Student: The target is 7,8-dihydroneopterin aldolase from Microbacteriaceae.

Target sequence: MRDTIRLVGVRARGHHGVFDHERADGQDFVVDVAVEVDATAASDSDDLAETVHYGVLAEQVVAEIERDPVDLIETLAERIAAAVLTHRAALATEVTVHKPQAPITVPFTDVSITIRRESPVPTDDPTTDDESEPLEEEE

Starting minibinder: QKKLDKKYEEIFKFLREFNDKIEEYFKNLLKYYKKKGLPSEEAKAFRIQALRDITDIVDAFLQGKLEEAEKLYEELVEKYKDYLNQ

Folding the sequences together gives this model.
Amino acid sequence: MRDTIRLVGVRARGHHGVFDHERADGQDFVVDVAVEVDATAASDSDDLAETVHYGVLAEQVVAEIERDPVDLIETLAERIAAAVLTHRAALATEVTVHKPQAPITVPFTDVSITIRRESPVPTDDPTTDDESEPLEEEE
Amino acid sequence: QKKLDKKYEEIFKFLREFNDKIEEYFKNLLKYYKKKGLPSEEAKAFRIQALRDITDIVDAFLQGKLEEAEKLYEELVEKYKDYLNQ
């Protein structure tokens, strides 16, 4: 019923962080996005050859990295999830924000946060797979 | 709970439809700039700004800030009213 679109490794410079040098100089952030879409909506769009949807998404991700600095990468991840959920077909998204140049005083390779957000439509689409996940608990 | 959410569900669906309209407008604007041999920077800036405005509303929804989301929605409608009345 659900398909997943993955956009991996979107890189842009942002000024997020709590330290003055992060705000002044900026650093690279890397973002991975997984988007769950309605299989019916995807087939209706006939977008197998179309790059516009994930091209638009990639541009949105870059734009969110580049604008309005925040203190925590969790906050940036939430803003990126909101950008993903502006797409008509997006039912849910998983967003990972990597901050490989974080000012951590010990040797490391990367630090990241992964969040999952669902479309805020409260009556979700139970007919798209009622059998898999009833939504009574949301009441 | 669900009655309150129905109003906001309709706003959220409108935002997705508005996103579709922005993309269509952008495609038409790109065709126009290409036909005239003009650089497309203004068209790209318009699209990105509209998407950011929509993102801010969705972000408020995700945070459960429903009154803030509604205020931002009303600001969006006013900001783009000449476009939306087409």
């Amino acid at each position: 019923m659900r398909d997943t679109i993955r956009l991996v490794g979107v890189r842009a410079r942002g000024h997020h962080g709590v330290f003055d040098h992060e705000r002044a100089d900026g650093q690279d952030f890397v973002v991975d996005v997984a988007v769950e879409v309605d299989a019916t909506a995807a087939s209706d769009s006939d977008d197998l050859a179309e790059t516009v949807h994930y091209g638009v998404l990639a541009e949105q991700v870059v734009a969110e990295i580049e604008r309005d600095p925040v203190d925590l990468i969790e906050t940036l991840a939430e803003r990126i999830a909101a950008a993903v959920l502006t797409h008509r077909a997006a039912l849910a998204t998983e967003v990972t924000v990597h901050k490989p140049q974080a000012p951590i005083t010990v040797p490391f390779t990367d630090v990241s946060i992964t969040i999952r957000r669902e479309s805020p439509v409260p009556t979700d689409d139970p007919t798209t797979d009622d059998e898999s996940e009833p939504l009574e608990e949301e009441e | 709970q669900k009655k309150l959410d129905k109003k906001y569900e309709e706003i959220f669906k409108f935002l997705r439809e508005f996103n579709d309209k922005i993309e269509e407008y952008f495609k038409n604007l790109l065709k126009y700039y290409k036909k005239k041999g003009l650089p497309s920077e203004e068209a790209k800036a318009f699209r990105i700004q509209a998407l950011r405005d929509i993102t801010d509303i969705v972000d408020a929804f995700l945070q459960g800030k429903l009154e803030e989301a509604e205020k931002l929605y009303e600001e969006l409608v006013e900001k783009y009213k000449d476009y939306l009345n087409q």

All structures and binding effects here come from computation, not measurement.

How do you rate the binder mutation p.Glu9Gln: helps, hurts, or neutral?

Tutor: It is predicted to help, and this mutant becomes the current lead. In helix 1, Glu9 rests against target Pro122, while Gln9 also reaches Val121. An uncharged amide may suit that nonpolar loop segment better. Binder Val58 also gains contact with target Thr86.

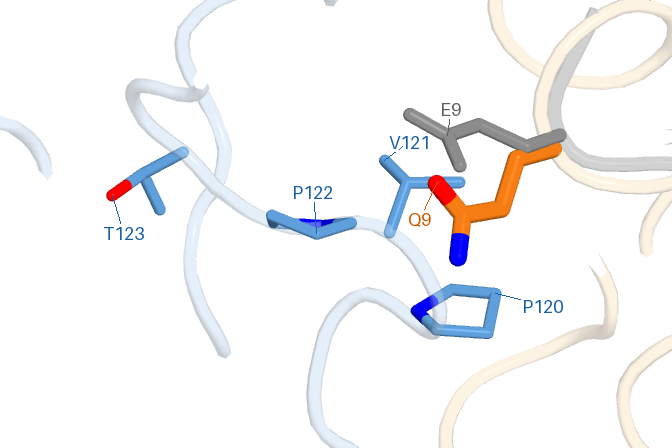
The p.Glu9Gln site, with the old side chain gray, the new one orange, and target Pro120, Val121, Pro122 and Thr123 blue. Here and below, any dashes link polar atoms that lie close in one sampled model; a bond that most other predictions lack is treated as absent in the text.

Student: What is your verdict on p.Glu68Lys: a help, a hindrance, or neither?

Tutor: Neither, by prediction, so the lead stays. This helix 3 position makes no lasting target contact with either charge.

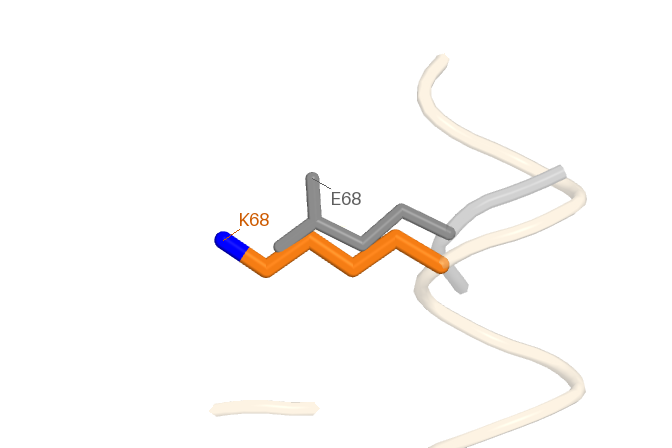
The p.Glu68Lys site, with no target residue near enough to draw.

Student: Hypothetically, would p.Asn19Arg, p.Leu66Asn and p.Glu67Lys together make binding worse or better?

Tutor: Better, as modelled, and all three join the current lead. In helix 1, Asn19 only grazes target Thr86, whereas the longer arginine lies against Thr86 and His87. Binder positions 66 and 67, in helix 3, stay off the interface. Arg19 offers a plausible explanation, but its contribution isn't isolated.

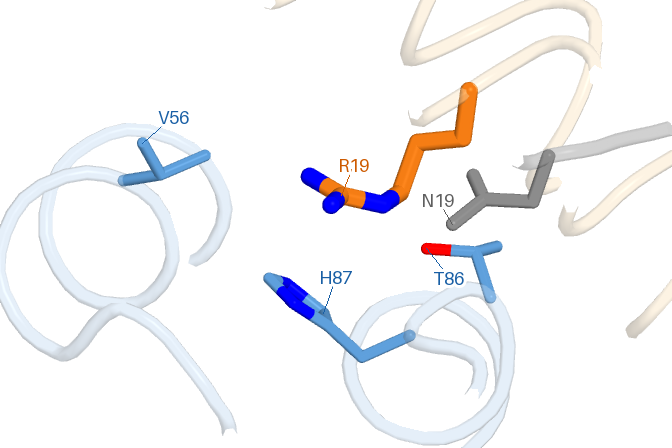
The p.Asn19Arg site with target Val56, Thr86 and His87.

Student: Rate p.Glu23Arg: helps, hurts, or neutral?

Tutor: It hurts predicted binding and is dropped. This helix 1 residue trades contact with target Val56 for a hydrogen bond to His53. The new bond apparently doesn't make up for the lost packing or the reversed charge.

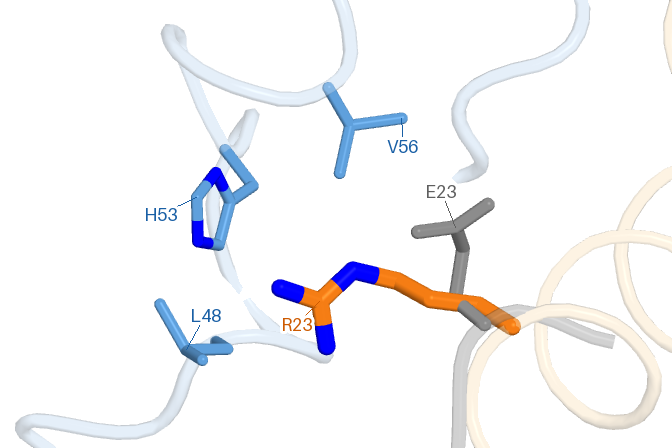
The p.Glu23Arg site with target Leu48, His53 and Val56.

Student: And your verdict on p.Glu23Arg combined with p.Phe26Tyr and p.Glu68Lys?

Tutor: A predicted hindrance, so none is kept. Binder position 23 again loses target Val56, and now merely brushes Ala49. Binder positions 26 and 68 have no stable target partner before or after. Arg23 is the natural suspect, since it also hurts alone.

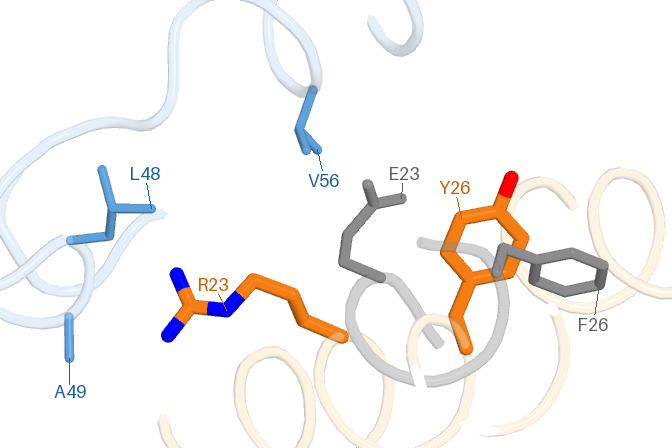
The p.Glu23Arg and p.Phe26Tyr sites with target Leu48, Ala49 and Val56.

Student: Would p.Leu30Asp, p.Ala50Leu and p.Arg52Leu make binding worse or better?

Tutor: Worse, in the prediction, and the lead stands. In helix 2, Leu52 keeps arginine's contacts with target Ala63 and Arg67 and adds Glu64, but loses the hydrogen bond to Ala63's backbone. Binder Ile48 also parts from target Ala63. Binder positions 30 and 50 engage the target in neither design.

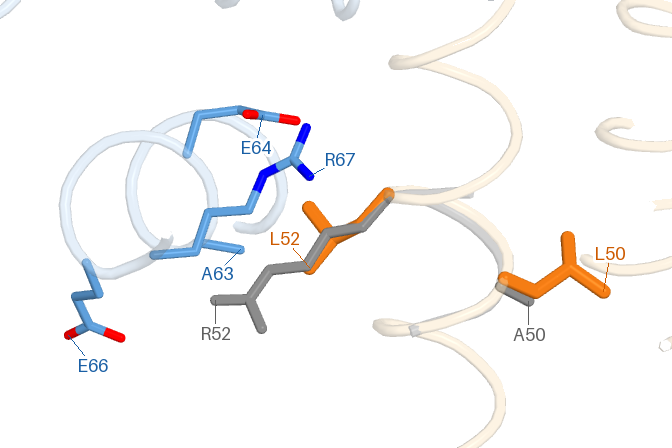
The p.Arg52Leu and p.Ala50Leu sites with target Ala63, Glu64, Glu66 and Arg67.

Student: How do you rate p.Arg52Leu alone?

Tutor: Neutral for computed binding, and not adopted. The same hydrogen bond goes, but so does a positive charge beside target Arg67, and those effects may cancel. The previous setback therefore seems to involve Asp30 or Leu50, perhaps through the binder's own fold.

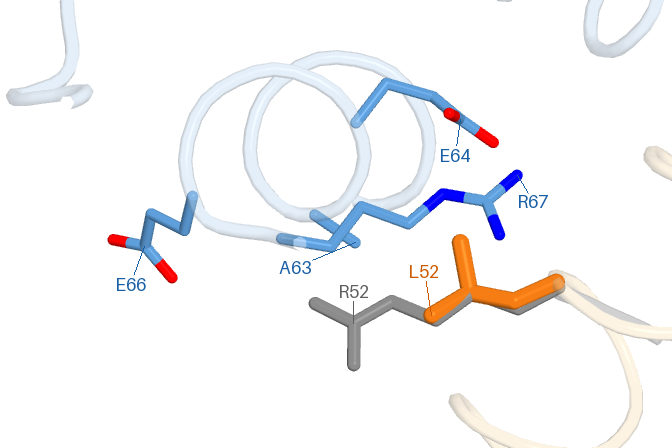
The p.Arg52Leu site with target Ala63, Glu64, Glu66 and Arg67.

Student: Are p.Ile48Val, p.Leu51Phe and p.Gln63Glu a help, a hindrance, or neither?

Tutor: A large predicted hindrance, and they are discarded. In the lead's helix 2, Ile48 meets target Ala63, Leu51 meets target Gln60, and Gln63 skims target Glu78. The mutant can't be placed reliably, so its contacts are unknown. Crowding by phenylalanine or repulsion between glutamates is conceivable, but both are guesses.

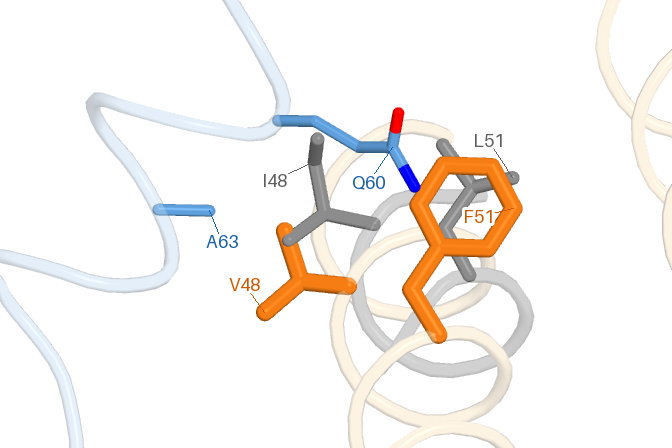
The p.Leu51Phe and p.Ile48Val sites with target Gln60 and Ala63.

Student: Would p.Arg16Lys leave the binder worse or better?

Tutor: Worse at binding, as computed, so arginine stays. From helix 1, Arg16 hydrogen-bonds to the target backbone at Leu85, His87 and Ala90, and to Ser119, while nestling against Thr86, His87 and Arg88. Lysine retains only the Ser119 bond and Arg88 contact. Charge alone seems insufficient: its small amine can't span that network and adds nothing in return.

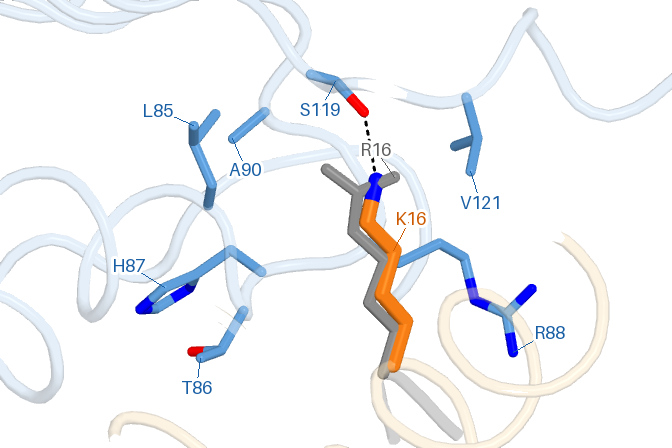
The p.Arg16Lys site with target Leu85 through Arg88, Ala90 and Ser119.

Student: Rate p.Glu68Lys again, now on the lead carrying Arg19.

Tutor: Predicted neutral, and left out. Neither side chain holds a contact with the target, which is consistent with its charge mattering little.

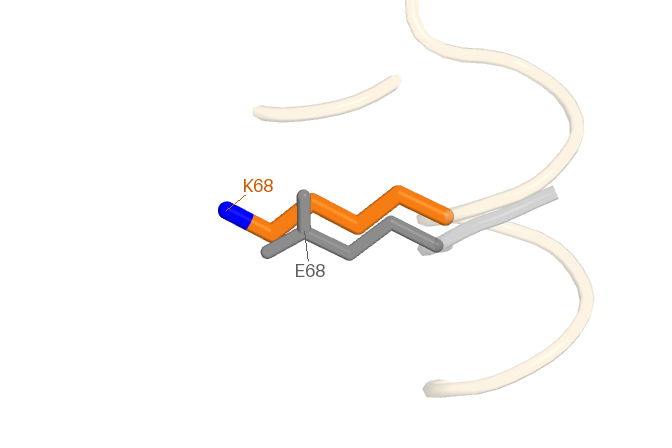
The p.Glu68Lys site, with no target residue within drawing range.

Student: Your verdict on p.Lys3Arg, p.Arg19Phe and p.Asp59Ala?

Tutor: Neither help nor hindrance is predicted, so the lead holds. Binder Phe19 keeps target Thr86 and His87 and adds Val56 and Gln60. In helix 2, Ala59 removes a negative charge near target Glu78 but loosens contact with Ala82. Binder position 3 only skims the target either way. Gains and losses may balance.

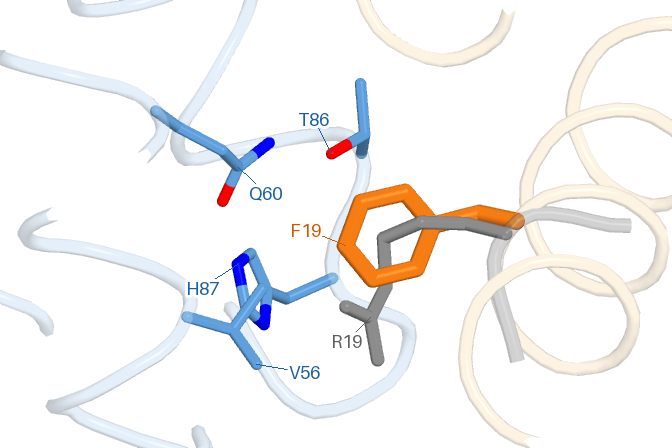
The p.Arg19Phe site with target Val56, Gln60, Thr86 and His87.

Student: Hypothetically, is binding worse or better with p.Lys3Glu, p.Arg16Leu and p.Glu23Leu?

Tutor: Worse, by prediction, and none carries forward. Binder Leu16 touches target Thr86 and Arg88, but its side chain can't hydrogen-bond, and binder Leu23 loses target Val56. These losses may outweigh the gains, where binder Glu3 meets target Pro122, Arg19 bonds to target Thr86's backbone, and Ile48 reaches target Glu59.

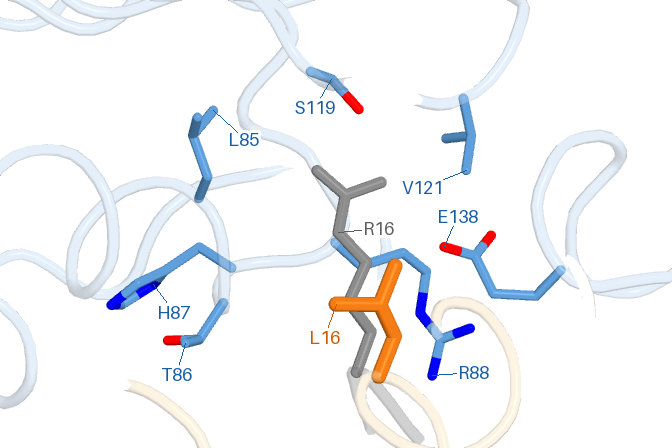
The p.Arg16Leu site with target Leu85 through Arg88, Ser119 and Val121.

Student: Does p.Leu4Val help, hurt, or come out neutral?

Tutor: It hurts modelled binding, so leucine stays. In the binder's N-terminal loop, Leu4 lies against target Pro120, and their backbones share a hydrogen bond. Valine loses both interactions. Being shorter and branched nearer the backbone, it may fail to hold the loop in place.

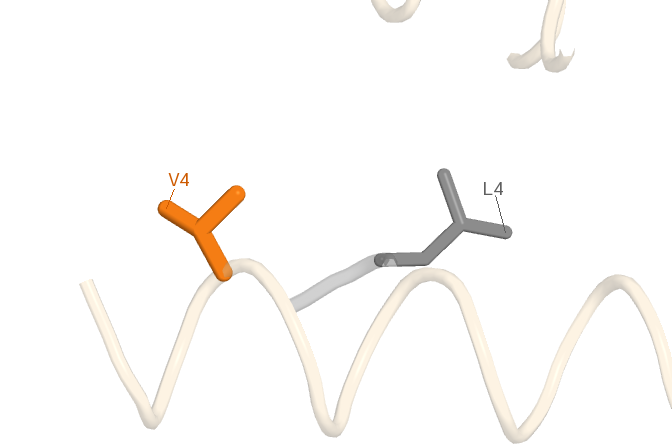
The p.Leu4Val site, with the old binder overlaid on the new pose and no target residue close enough to draw.

Student: What is your verdict on p.Gln1Asn, p.Leu4Val and p.Arg47Ser?

Tutor: A hindrance, as computed, and the lead is unchanged. The mutated positions lose, respectively, their contact with target Glu118, their hold on Pro120 and their salt bridge to Glu59. The binder shifts: its Arg19 gains hydrogen bonds to target Gln60 and Thr86, but its Gln9 and Arg16 lose contacts. Val4 hurts alone, so it probably contributes.

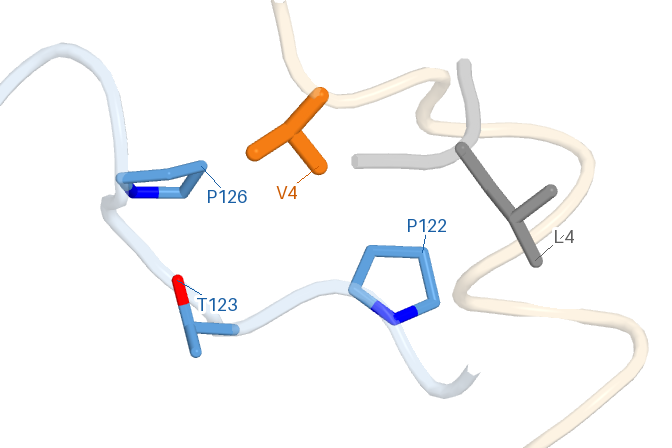
The p.Leu4Val site, with the old binder overlaid on the new pose beside target Pro122, Thr123 and Pro126.

Student: Would p.Arg47Tyr make binding worse or better?

Tutor: Worse is the prediction, so it is set aside. Arg47, in helix 2, forms a salt bridge with target Glu59, while tyrosine only brushes that residue and Val56. This acidic spot appears to prefer a positive partner.

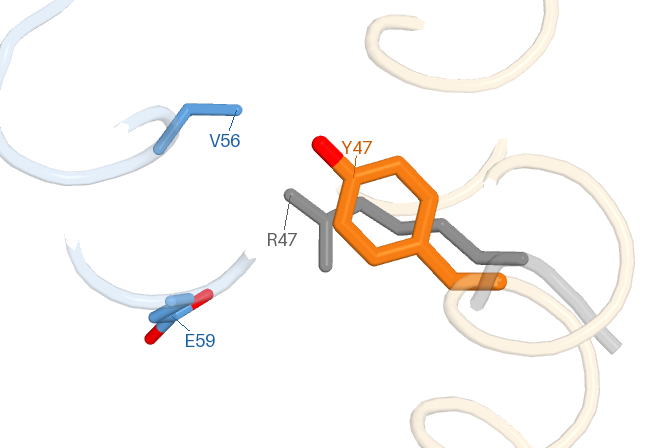
The p.Arg47Tyr site with target Val56 and Glu59.

Student: Rate p.Gln1Asn, p.Ile48Leu and p.Arg52Ile together.

Tutor: Neutral in the prediction, and not retained. Binder Leu48 preserves contact with target Ala63. Binder Ile52 loses the backbone hydrogen bond there but still touches target Arg67, now without a like charge. Binder Asn1 only grazes target Arg117 and Glu118, while binder Lys3 gains target Val121. These small trades may even out.

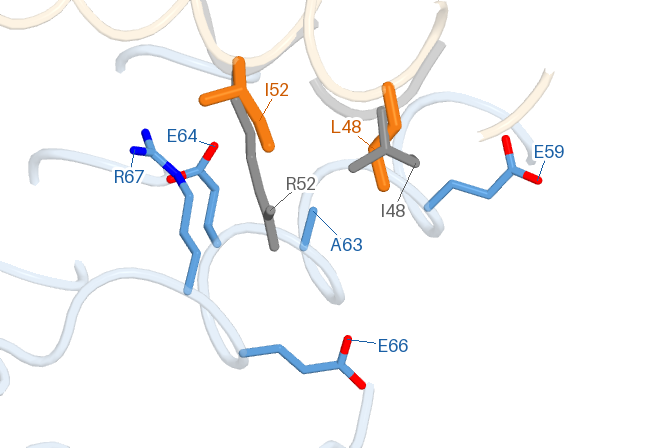
The p.Arg52Ile and p.Ile48Leu sites with target Glu59, Ala63, Glu64, Glu66 and Arg67.

Student: Is p.Glu24Lys a help, a hindrance, or neither?

Tutor: Neither, really, for predicted binding, so glutamate stays. Unlike its helix 1 neighbour Glu23, this position has no persistent target contact, before or after.

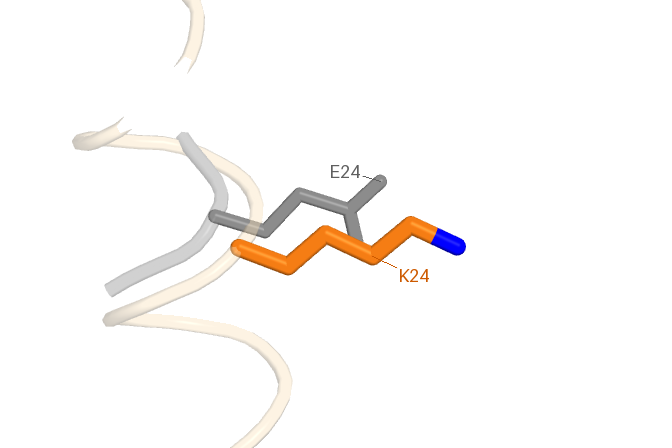
The p.Glu24Lys site, with no target residue near enough to show.

Student: Would p.Arg16Trp, p.Arg19Met and p.Arg52Gln make binding worse or better?

Tutor: Neither better nor worse, as modelled, and the lead remains. Binder Met19 keeps target Thr86 and His87. Binder Gln52 keeps the bond to target Ala63 while removing the charge beside Arg67. Binder Trp16 loses arginine's hydrogen bonds and leans on target Arg88 and Val121. Its broad ring or the accompanying mutations may compensate, but the contacts don't settle that.

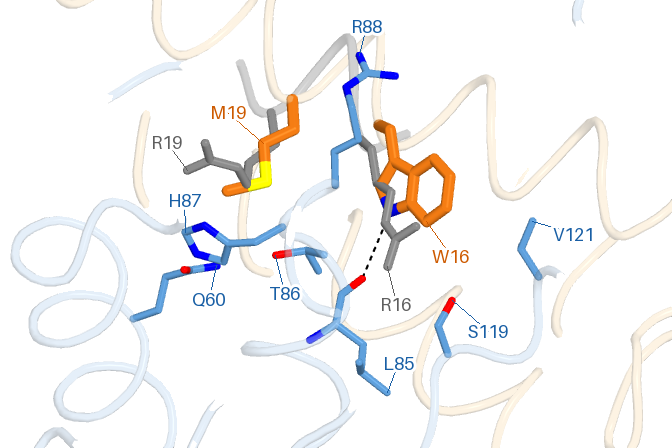
The p.Arg16Trp and p.Arg19Met sites with target Gln60, Leu85 through Arg88, Ser119 and Val121.

Student: How do you rate p.Phe12Met, p.Asp20Glu and p.Gln63Tyr?

Tutor: They hurt predicted binding greatly and are dropped. In the lead, Phe12 covers target Pro120 and Val121, Asp20 forms a salt bridge with target Arg88, and Gln63 lightly touches target Glu78. No trustworthy bound arrangement emerges for the mutant. Losing an aromatic ring against proline or lengthening the acid could matter, but no single mutation can be blamed.

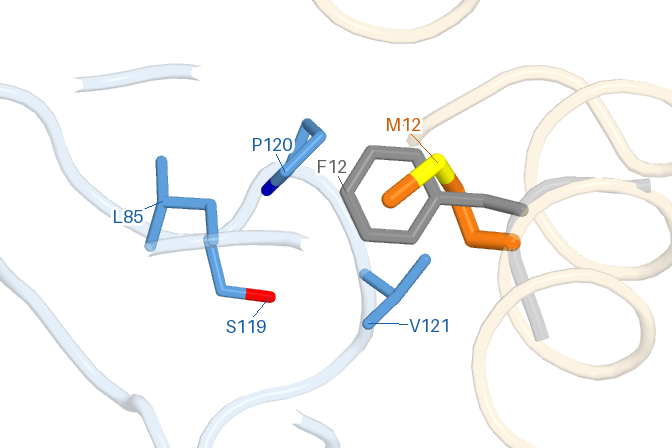
The p.Phe12Met site, with the mutant overlaid on the earlier pose beside target Leu85, Ser119, Pro120 and Val121.

Student: Which design comes out best overall?

Tutor: The current lead, carrying p.Glu9Gln, p.Asn19Arg, p.Leu66Asn and p.Glu67Lys. It is predicted to be far better than the starting design, and its interface is modelled with confidence.

Final sequence: QKKLDKKYQEIFKFLREFRDKIEEYFKNLLKYYKKKGLPSEEAKAFRIQALRDITDIVDAFLQGKNKEAEKLYEELVEKYKDYLNQ

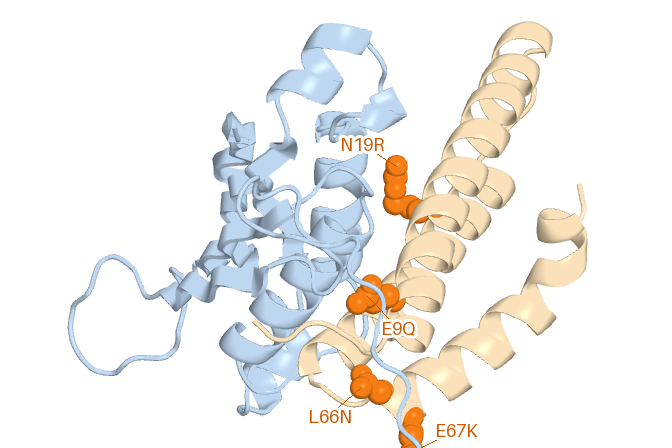
The final complex, with the target pale blue, the binder pale orange, and side chains that differ from the start as orange spheres.

Student: What does this target want from a binder?

Tutor: Along the target's Pro120 to Pro122 loop, the predictions favor leucine at binder position 4 and uncharged glutamine at 9, probably with an aromatic ring at 12. Around target Leu85 to Ala90, they favor arginine's hydrogen bonds at binder position 16, though tryptophan is tolerated in one combination. A large side chain seems to suit position 19, and Asp20 supplies an acid for target Arg88.

They also favor keeping binder Glu23 against target Val56, and positive Arg47 opposite target Glu59. Helix 2 provides mostly aliphatic packing through Ile48, Leu51, Ile54, Thr55, Val58 and Leu62, although the last four are never varied. Binder position 52 accepts several side chains, and charge reversals at 24 and 68 achieve little.

The predictions argue against lysine at 16, valine at 4, arginine at 23 and tyrosine at 47, and most strongly against the combinations that alter Phe12 and Asp20, or Ile48 and Leu51, together with Gln63.